Designing a minibinder against a bis(5'-nucleosyl)-tetraphosphatase

The surface we are looking at consists of an exposed beta strand, its neighboring strands and, beside them, a loop running into a helix. It belongs to the asymmetrical bis(5'-nucleosyl)-tetraphosphatase from an unclassified Candidatus Peregrinibacteria, and our starting point was a 63-residue minibinder that covered it. Every structure, and whether each change helped or hurt binding, was computed rather than measured.

The target sequence: MAREHSAGIIVFRRVRDKQLYLILHYQAGHWGFPKGHIEFEETDKEAATREVAEETGIYSIDIDDNFHEELKYMFTDGDHKILKTVTFFLGETNQEEVTLSKEHKDYKWLPFNFAYKTVTFESTKELLRKADDYLNSQSDGNL

The starting binder: QSLDDILEEIFDFLLKYKKDIYVHFSYREIDGKKIFYVEDMDGKRYIFLYKNDKVFFLKEYEI

In the starting model, the binder's first strand paired with the exposed strand, with backbone hydrogen bonds from Ile21, Val23 and Phe25 to target Thr76, Met74 and Lys72. The binder's helix lay alongside, presenting Phe11 to that strand and acidic side chains to target Arg3, Lys72 and Lys81. The binder's sheet also reached target Phe121 through Glu126. Each mutant was made from the best design so far, which I'll call the working design, and compared with it.

1. The first mutant, p.Ile21Gln + p.Arg28Lys, scored about level with the starting binder, which remained the working design. On the binder's first strand, Gln21 kept the backbone pairing with target Thr76 and added a hydrogen bond to it, while Lys28 gave up arginine's salt bridge to target Glu126. Either both changes mattered little or they cancelled.

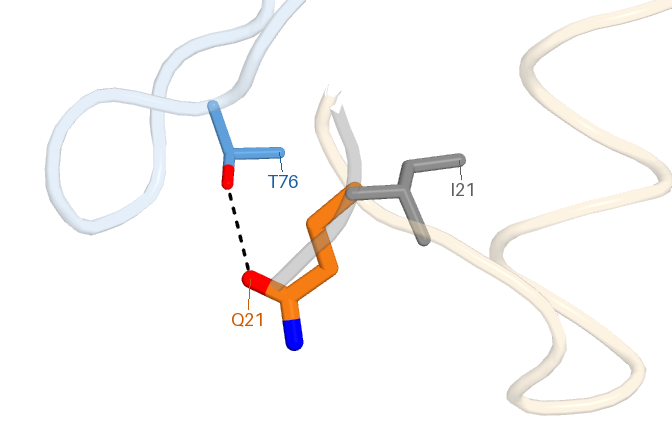
The p.Ile21Gln mutation beside target Thr76, with the old side chain gray, the new one orange and the target's residues blue, as in all the close-ups. Here and below, any dashes link polar atoms that lie close in one sampled model; the text follows the consensus of the predictions, so the two can differ.

2. With p.Tyr22Leu + p.Arg28Ser, predicted binding was essentially unchanged, and the pair was not kept. Leu22, in the pairing strand, still lay against target Tyr73 and Phe75 but fell short of Phe121. The bridge to target Glu126 disappeared again, suggesting that Arg28 contributed little at this stage.

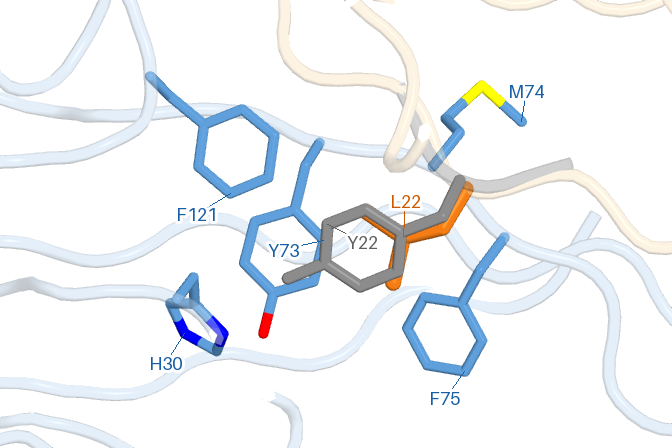
The p.Tyr22Leu mutation with target Tyr73, Phe75 and Phe121.

3. The mutant p.Ile21Thr + p.Phe25Ile scored far below the working design. Both positions kept their backbone hydrogen bonds, but where Phe25 had covered target Tyr73 and Met74, isoleucine reached only Met74. The binder's helix also lost contacts with target Lys72. I suspect the missing ring, although Thr21 cannot be cleared.

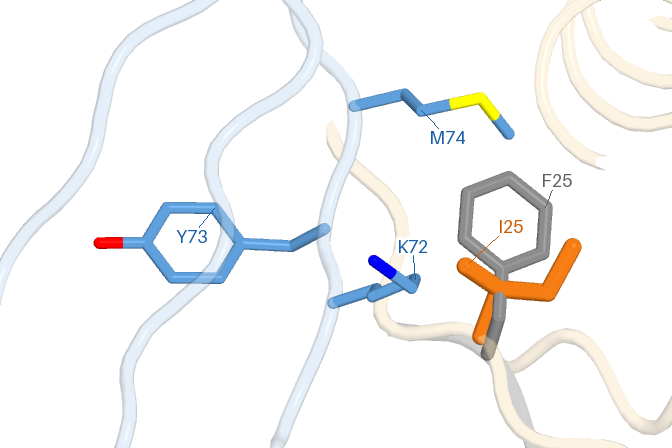
The p.Phe25Ile mutation beside target Lys72, Tyr73 and Met74.

4. Next, p.Phe11His + p.Phe25Tyr was predicted to bind far worse. On the helix, Phe11 had nestled among target Met74, Phe75, Thr76 and Lys81, and the smaller, more polar histidine no longer met Thr76. Tyr25 kept the old contacts and also leaned on target Lys72. So little contact was lost that the cost may have come from partly burying polar groups at either position.

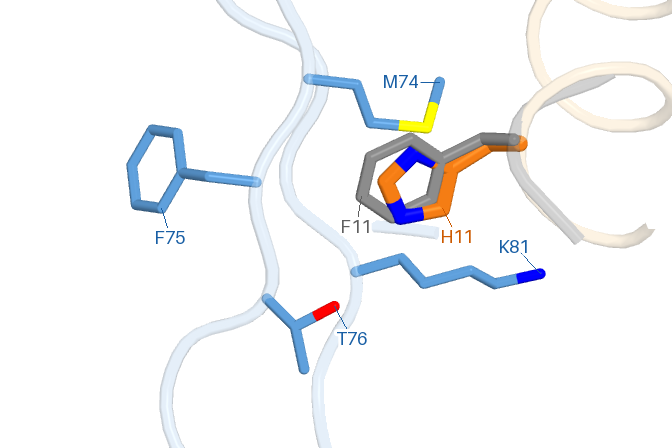
The p.Phe11His mutation among target Met74, Phe75, Thr76 and Lys81.

5. The combination p.Glu8Asp + p.Ile21Gln was computed to be strongly unfavorable. The shorter Asp8 held the helix's salt bridge to target Lys81 but no longer rested against that residue or target Met1, and binder Leu3 and Leu7 came away from target Lys72. Gln21 stayed paired with target Thr76. Since the first mutant had tolerated that glutamine, the shortened acid was the likelier cause.

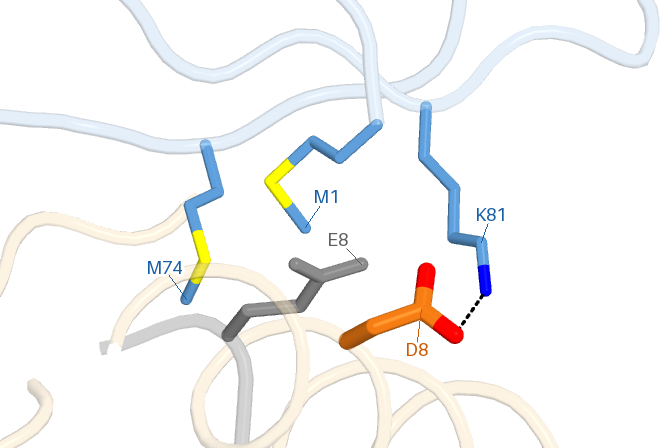
The p.Glu8Asp mutation with target Met1, Met74 and Lys81.

6. Both mutations in p.Asp4Gln + p.Phe11Tyr lay on the helix, and the mutant scored far below the working design. Gln4 traded salt bridges with target Arg3 and Lys72 for a hydrogen bond and packing with Arg3. Tyr11 made hydrogen bonds to target Thr76, including its backbone, while binder Ile21 lost its pairing there. Perhaps the new hydroxyl competed with the binder's own strand.

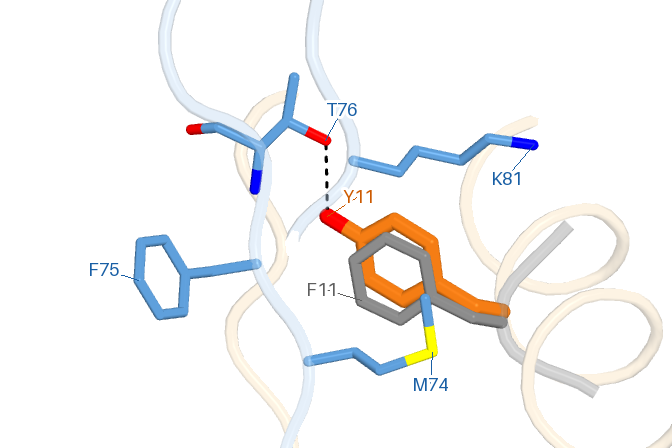
The p.Phe11Tyr mutation among target Met74, Phe75, Thr76 and Lys81.

7. The mutant p.Asp12Glu + p.Val23Leu was predicted to bind worse. Glu12 kept the salt bridge to target Lys81 and lay against it, but binder Glu8 lost its hold on that lysine, as though the two acids competed. Leu23 preserved the backbone pairing with target Met74, though leucine generally favors a strand less than valine does. Either effect could have contributed.

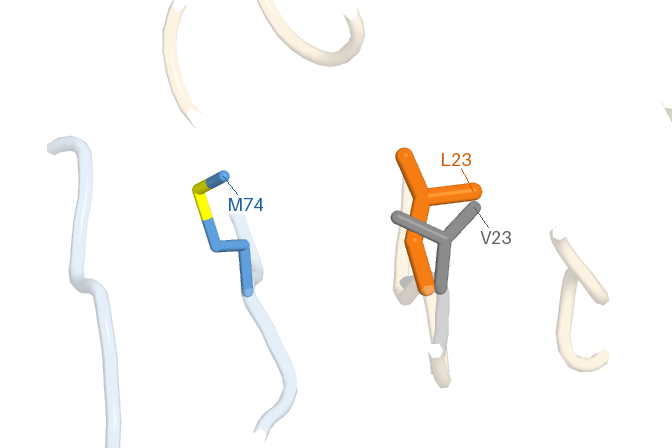
The p.Val23Leu mutation opposite target Met74.

8. The pair p.Tyr22Phe + p.Phe25Trp was computed to be roughly neutral and was not adopted. Phe22 kept all of tyrosine's aromatic partners and added target His30, so the hydroxyl looked dispensable. Trp25 still covered target Tyr73 and Met74 and gained a hydrogen bond to the Tyr73 backbone, while binder Asp4 lost its bridge to target Lys72. A larger ring apparently fitted, without net benefit.

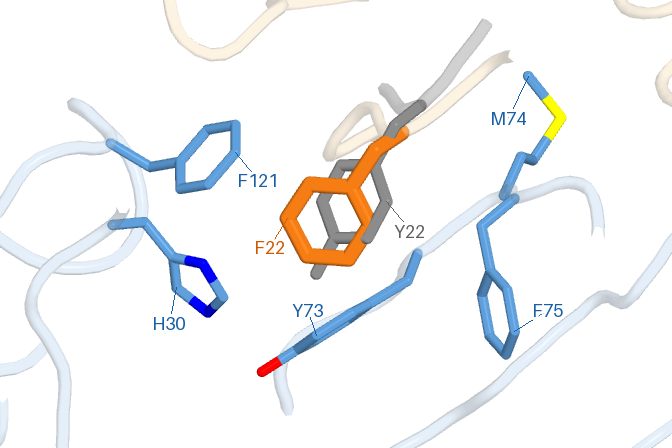
The p.Tyr22Phe mutation with target His30, Tyr73, Phe75 and Phe121.

9. Then p.His24Ile + p.Glu39Tyr scored below the working design. Ile24 stayed against target Tyr73 and Phe121 but could not reproduce histidine's hydrogen bond to Ser123. On the binder's second strand, Tyr39 touched target Glu122 but gave up glutamate's bond to that backbone and its contact with Phe121. The two losses could not be separated.

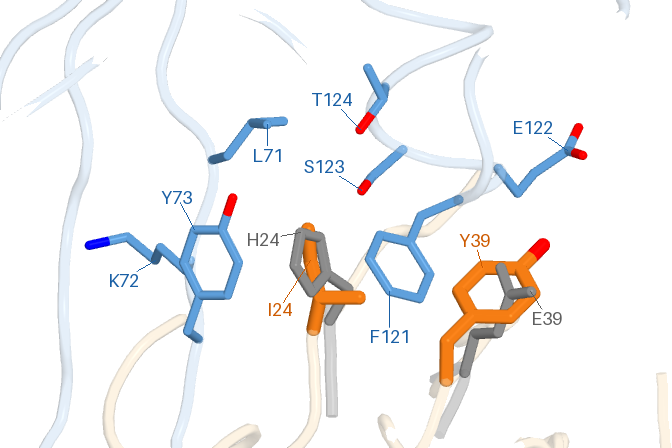
The p.His24Ile + p.Glu39Tyr mutations near target Tyr73, Phe121, Glu122 and Ser123.

10. The mutant p.Ile21Leu + p.Glu39Asp was predicted to bind better and became the working design. Leu21 kept the pairing with target Thr76 and made a further hydrogen bond to it through the binder's backbone. Glu39 had placed its negative charge close to target Glu122, and the shorter aspartate touched that residue without the close approach of charges. Reduced repulsion or the added bond may have helped, even though binder Arg45 lost its bridge to Glu122.

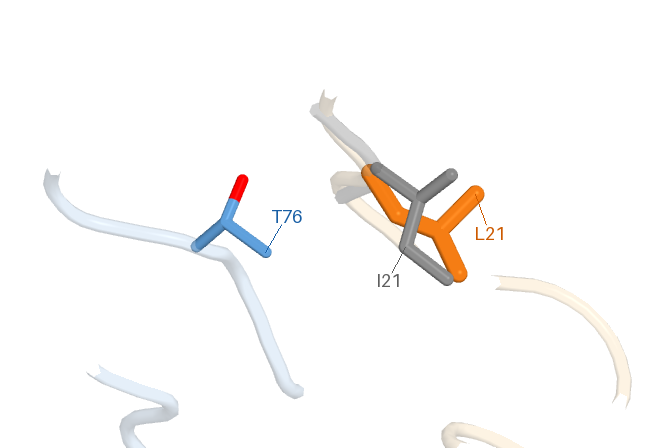
The p.Ile21Leu mutation beside target Thr76.

11. On this new background, p.His24Asn + p.Phe25Asp was computed to be highly unfavorable. The binder could not be placed reliably, so I have no new contacts to describe. The original rings had together covered target Leu71, Tyr73, Met74 and Phe121, a largely nonpolar surface that small polar side chains presumably suited poorly.

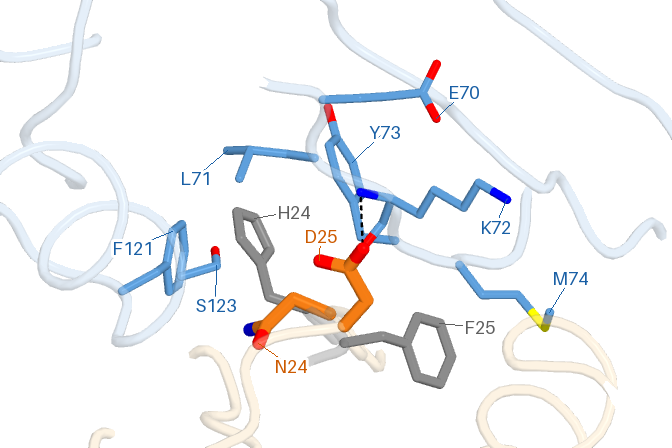
The p.His24Asn + p.Phe25Asp mutations with target Leu71, Tyr73, Met74 and Phe121.

12. The mutant p.Phe11Arg + p.Leu21Val scored far below the working design, and its position on the target was uncertain. Arginine put a positive charge where phenylalanine had rested against target Met74, Phe75 and the positive Lys81. That seemed more disruptive than valine at a position that had bonded through its backbone, but this was only an inference.

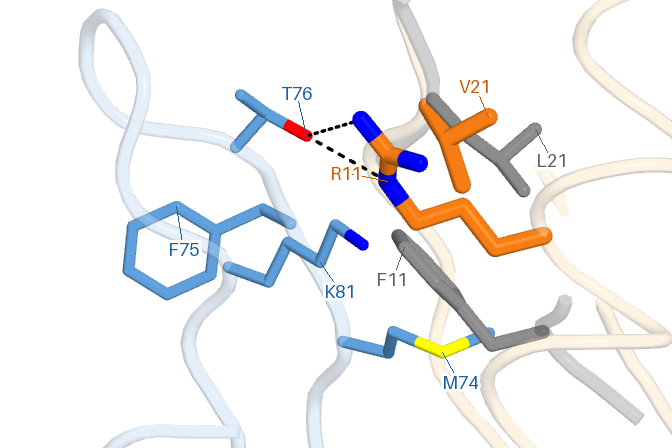
The p.Phe11Arg + p.Leu21Val mutations with target Met74, Phe75, Thr76 and Lys81.

13. With p.Asp4Pro + p.Met41Gly, the binder was predicted to bind about as well, and the working design stood. Pro4, near the helix's beginning where proline is often tolerated, lost the salt bridges to target Arg3 and Lys72 but sat against Arg3 and Leu83. In a binder loop, Gly41 only grazed target Phe121, on which methionine had rested. Neither original side chain looked essential.

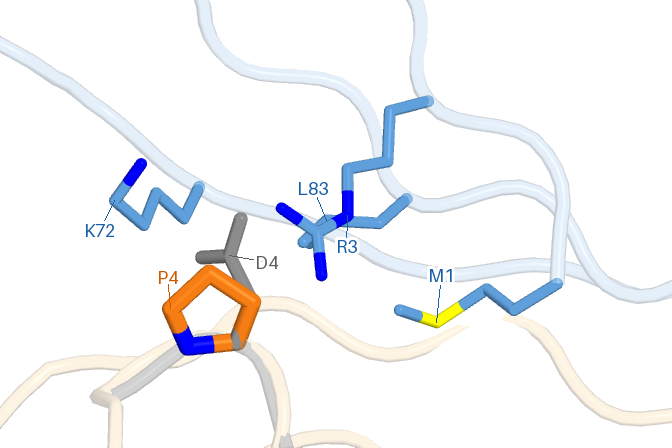
The p.Asp4Pro mutation near target Arg3, Lys72 and Leu83.

14. The first-strand pair p.His24Phe + p.Ser26Ala scored above the working design and was carried forward. Phe24 gave up the hydrogen bond to target Ser123 but offered a less polar ring to Leu71, Tyr73 and Phe121. Ser26 had lacked a stable partner, whereas alanine tucked against target Glu122 and Ser123. Binder Arg28 and Tyr37 also engaged Glu122. Better nonpolar packing was a plausible reason, with neither mutation tested alone.

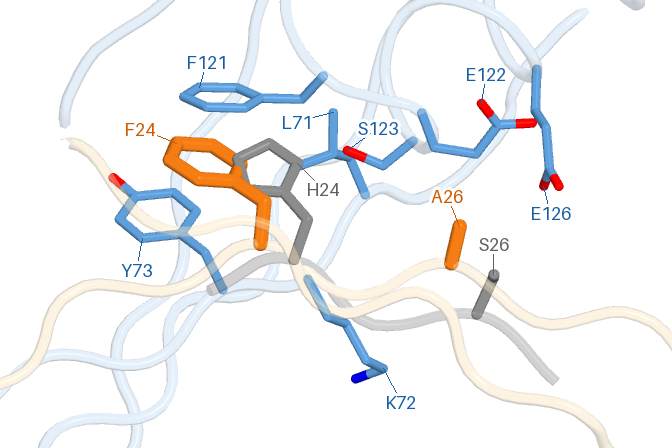
The p.His24Phe + p.Ser26Ala mutations near target Leu71, Tyr73, Phe121, Glu122 and Ser123.

15. From there, p.Asp4Glu + p.Phe24Gln was predicted to bind far worse. Gln24 made hydrogen bonds to target Tyr73, Ser123 and Thr124 but left Leu71, and binder Ala26, Arg28 and Tyr37 lost target Glu122. Glu4 kept the bridge to target Arg3 but not Lys72. Because position 4 had tolerated proline, the likelier lesson was that hydrogen bonds did not replace the ring.

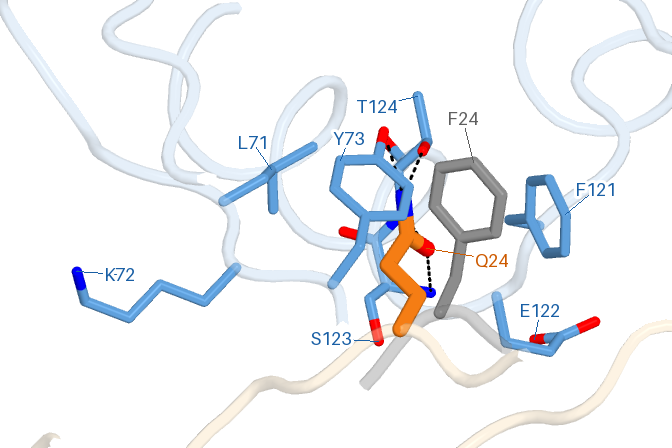
The p.Phe24Gln mutation with target Leu71, Tyr73, Phe121, Ser123 and Thr124.

16. The combination p.Val23Ile + p.Asp39Tyr was computed to be very unfavorable. Tyr39 still met target Phe121 but lacked the hydrogen bond that Asp39 by now made to the Glu122 backbone. Ile23 stayed paired with target Met74, yet binder Phe25 lost its backbone bond to target Lys72. Extra bulk at either site may have pulled the strands partly apart.

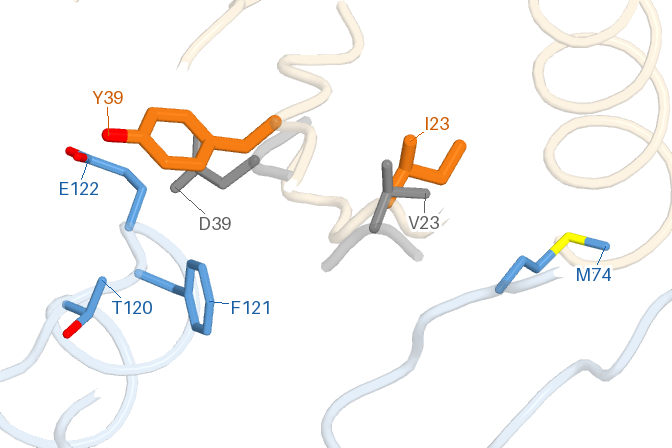
The p.Val23Ile + p.Asp39Tyr mutations with target Met74, Phe121 and Glu122.

17. The mutant p.Val23Phe + p.Phe25Thr scored far below the working design. The backbone pairing survived at both positions, and Thr25 added a hydrogen bond to the backbone of target Lys72, but it no longer covered Tyr73 and Met74. Phe23 found no new packing, so a ring there apparently could not stand in for one at position 25.

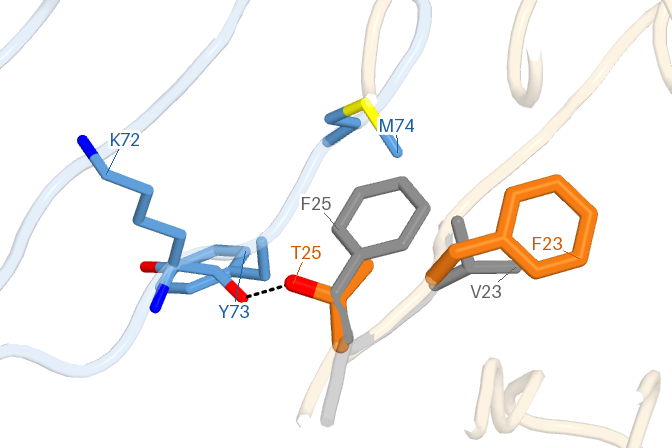
The p.Val23Phe + p.Phe25Thr mutations beside target Lys72, Tyr73 and Met74.

The best design overall was mutant 14, carrying p.Ile21Leu + p.His24Phe + p.Ser26Ala + p.Glu39Asp. It was predicted to bind far better than the starting binder, and its interface was modelled with confidence.

Its sequence: QSLDDILEEIFDFLLKYKKDLYVFFAYREIDGKKIFYVDDMDGKRYIFLYKNDKVFFLKEYEI

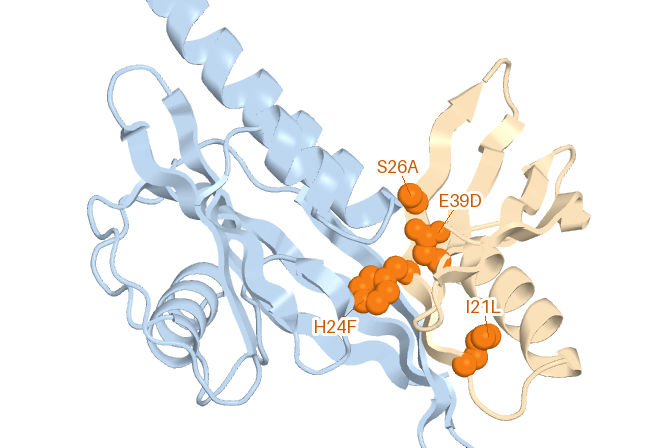
The whole final complex, with the target pale blue, the binder pale orange and the side chains that differ from the start as orange spheres.

So what did this target want? Because the mutations came in pairs, my reading of single positions is an inference. The predictions favored a binder strand paired through positions 21, 23 and 25 with target Thr76, Met74 and Lys72, and flanked by nonpolar rings. Those were phenylalanine at binder positions 11 and 24, and phenylalanine or tryptophan at 25. Around that core, they favored leucine at 21, valine at 23, alanine at 26, a glutamate at 8 long enough to lie against target Met1 and Lys81, and the shorter aspartate at 39 beside target Glu122. Binder positions 4, 22, 28 and 41 looked more forgiving.

The predictions went against mutants with polar or charged groups at binder position 11, no ring at 24 or 25, anything bulkier than valine at 23, or tyrosine at 39. On this surface, they favored keeping the strands paired and the nonpolar patches covered over adding side-chain hydrogen bonds.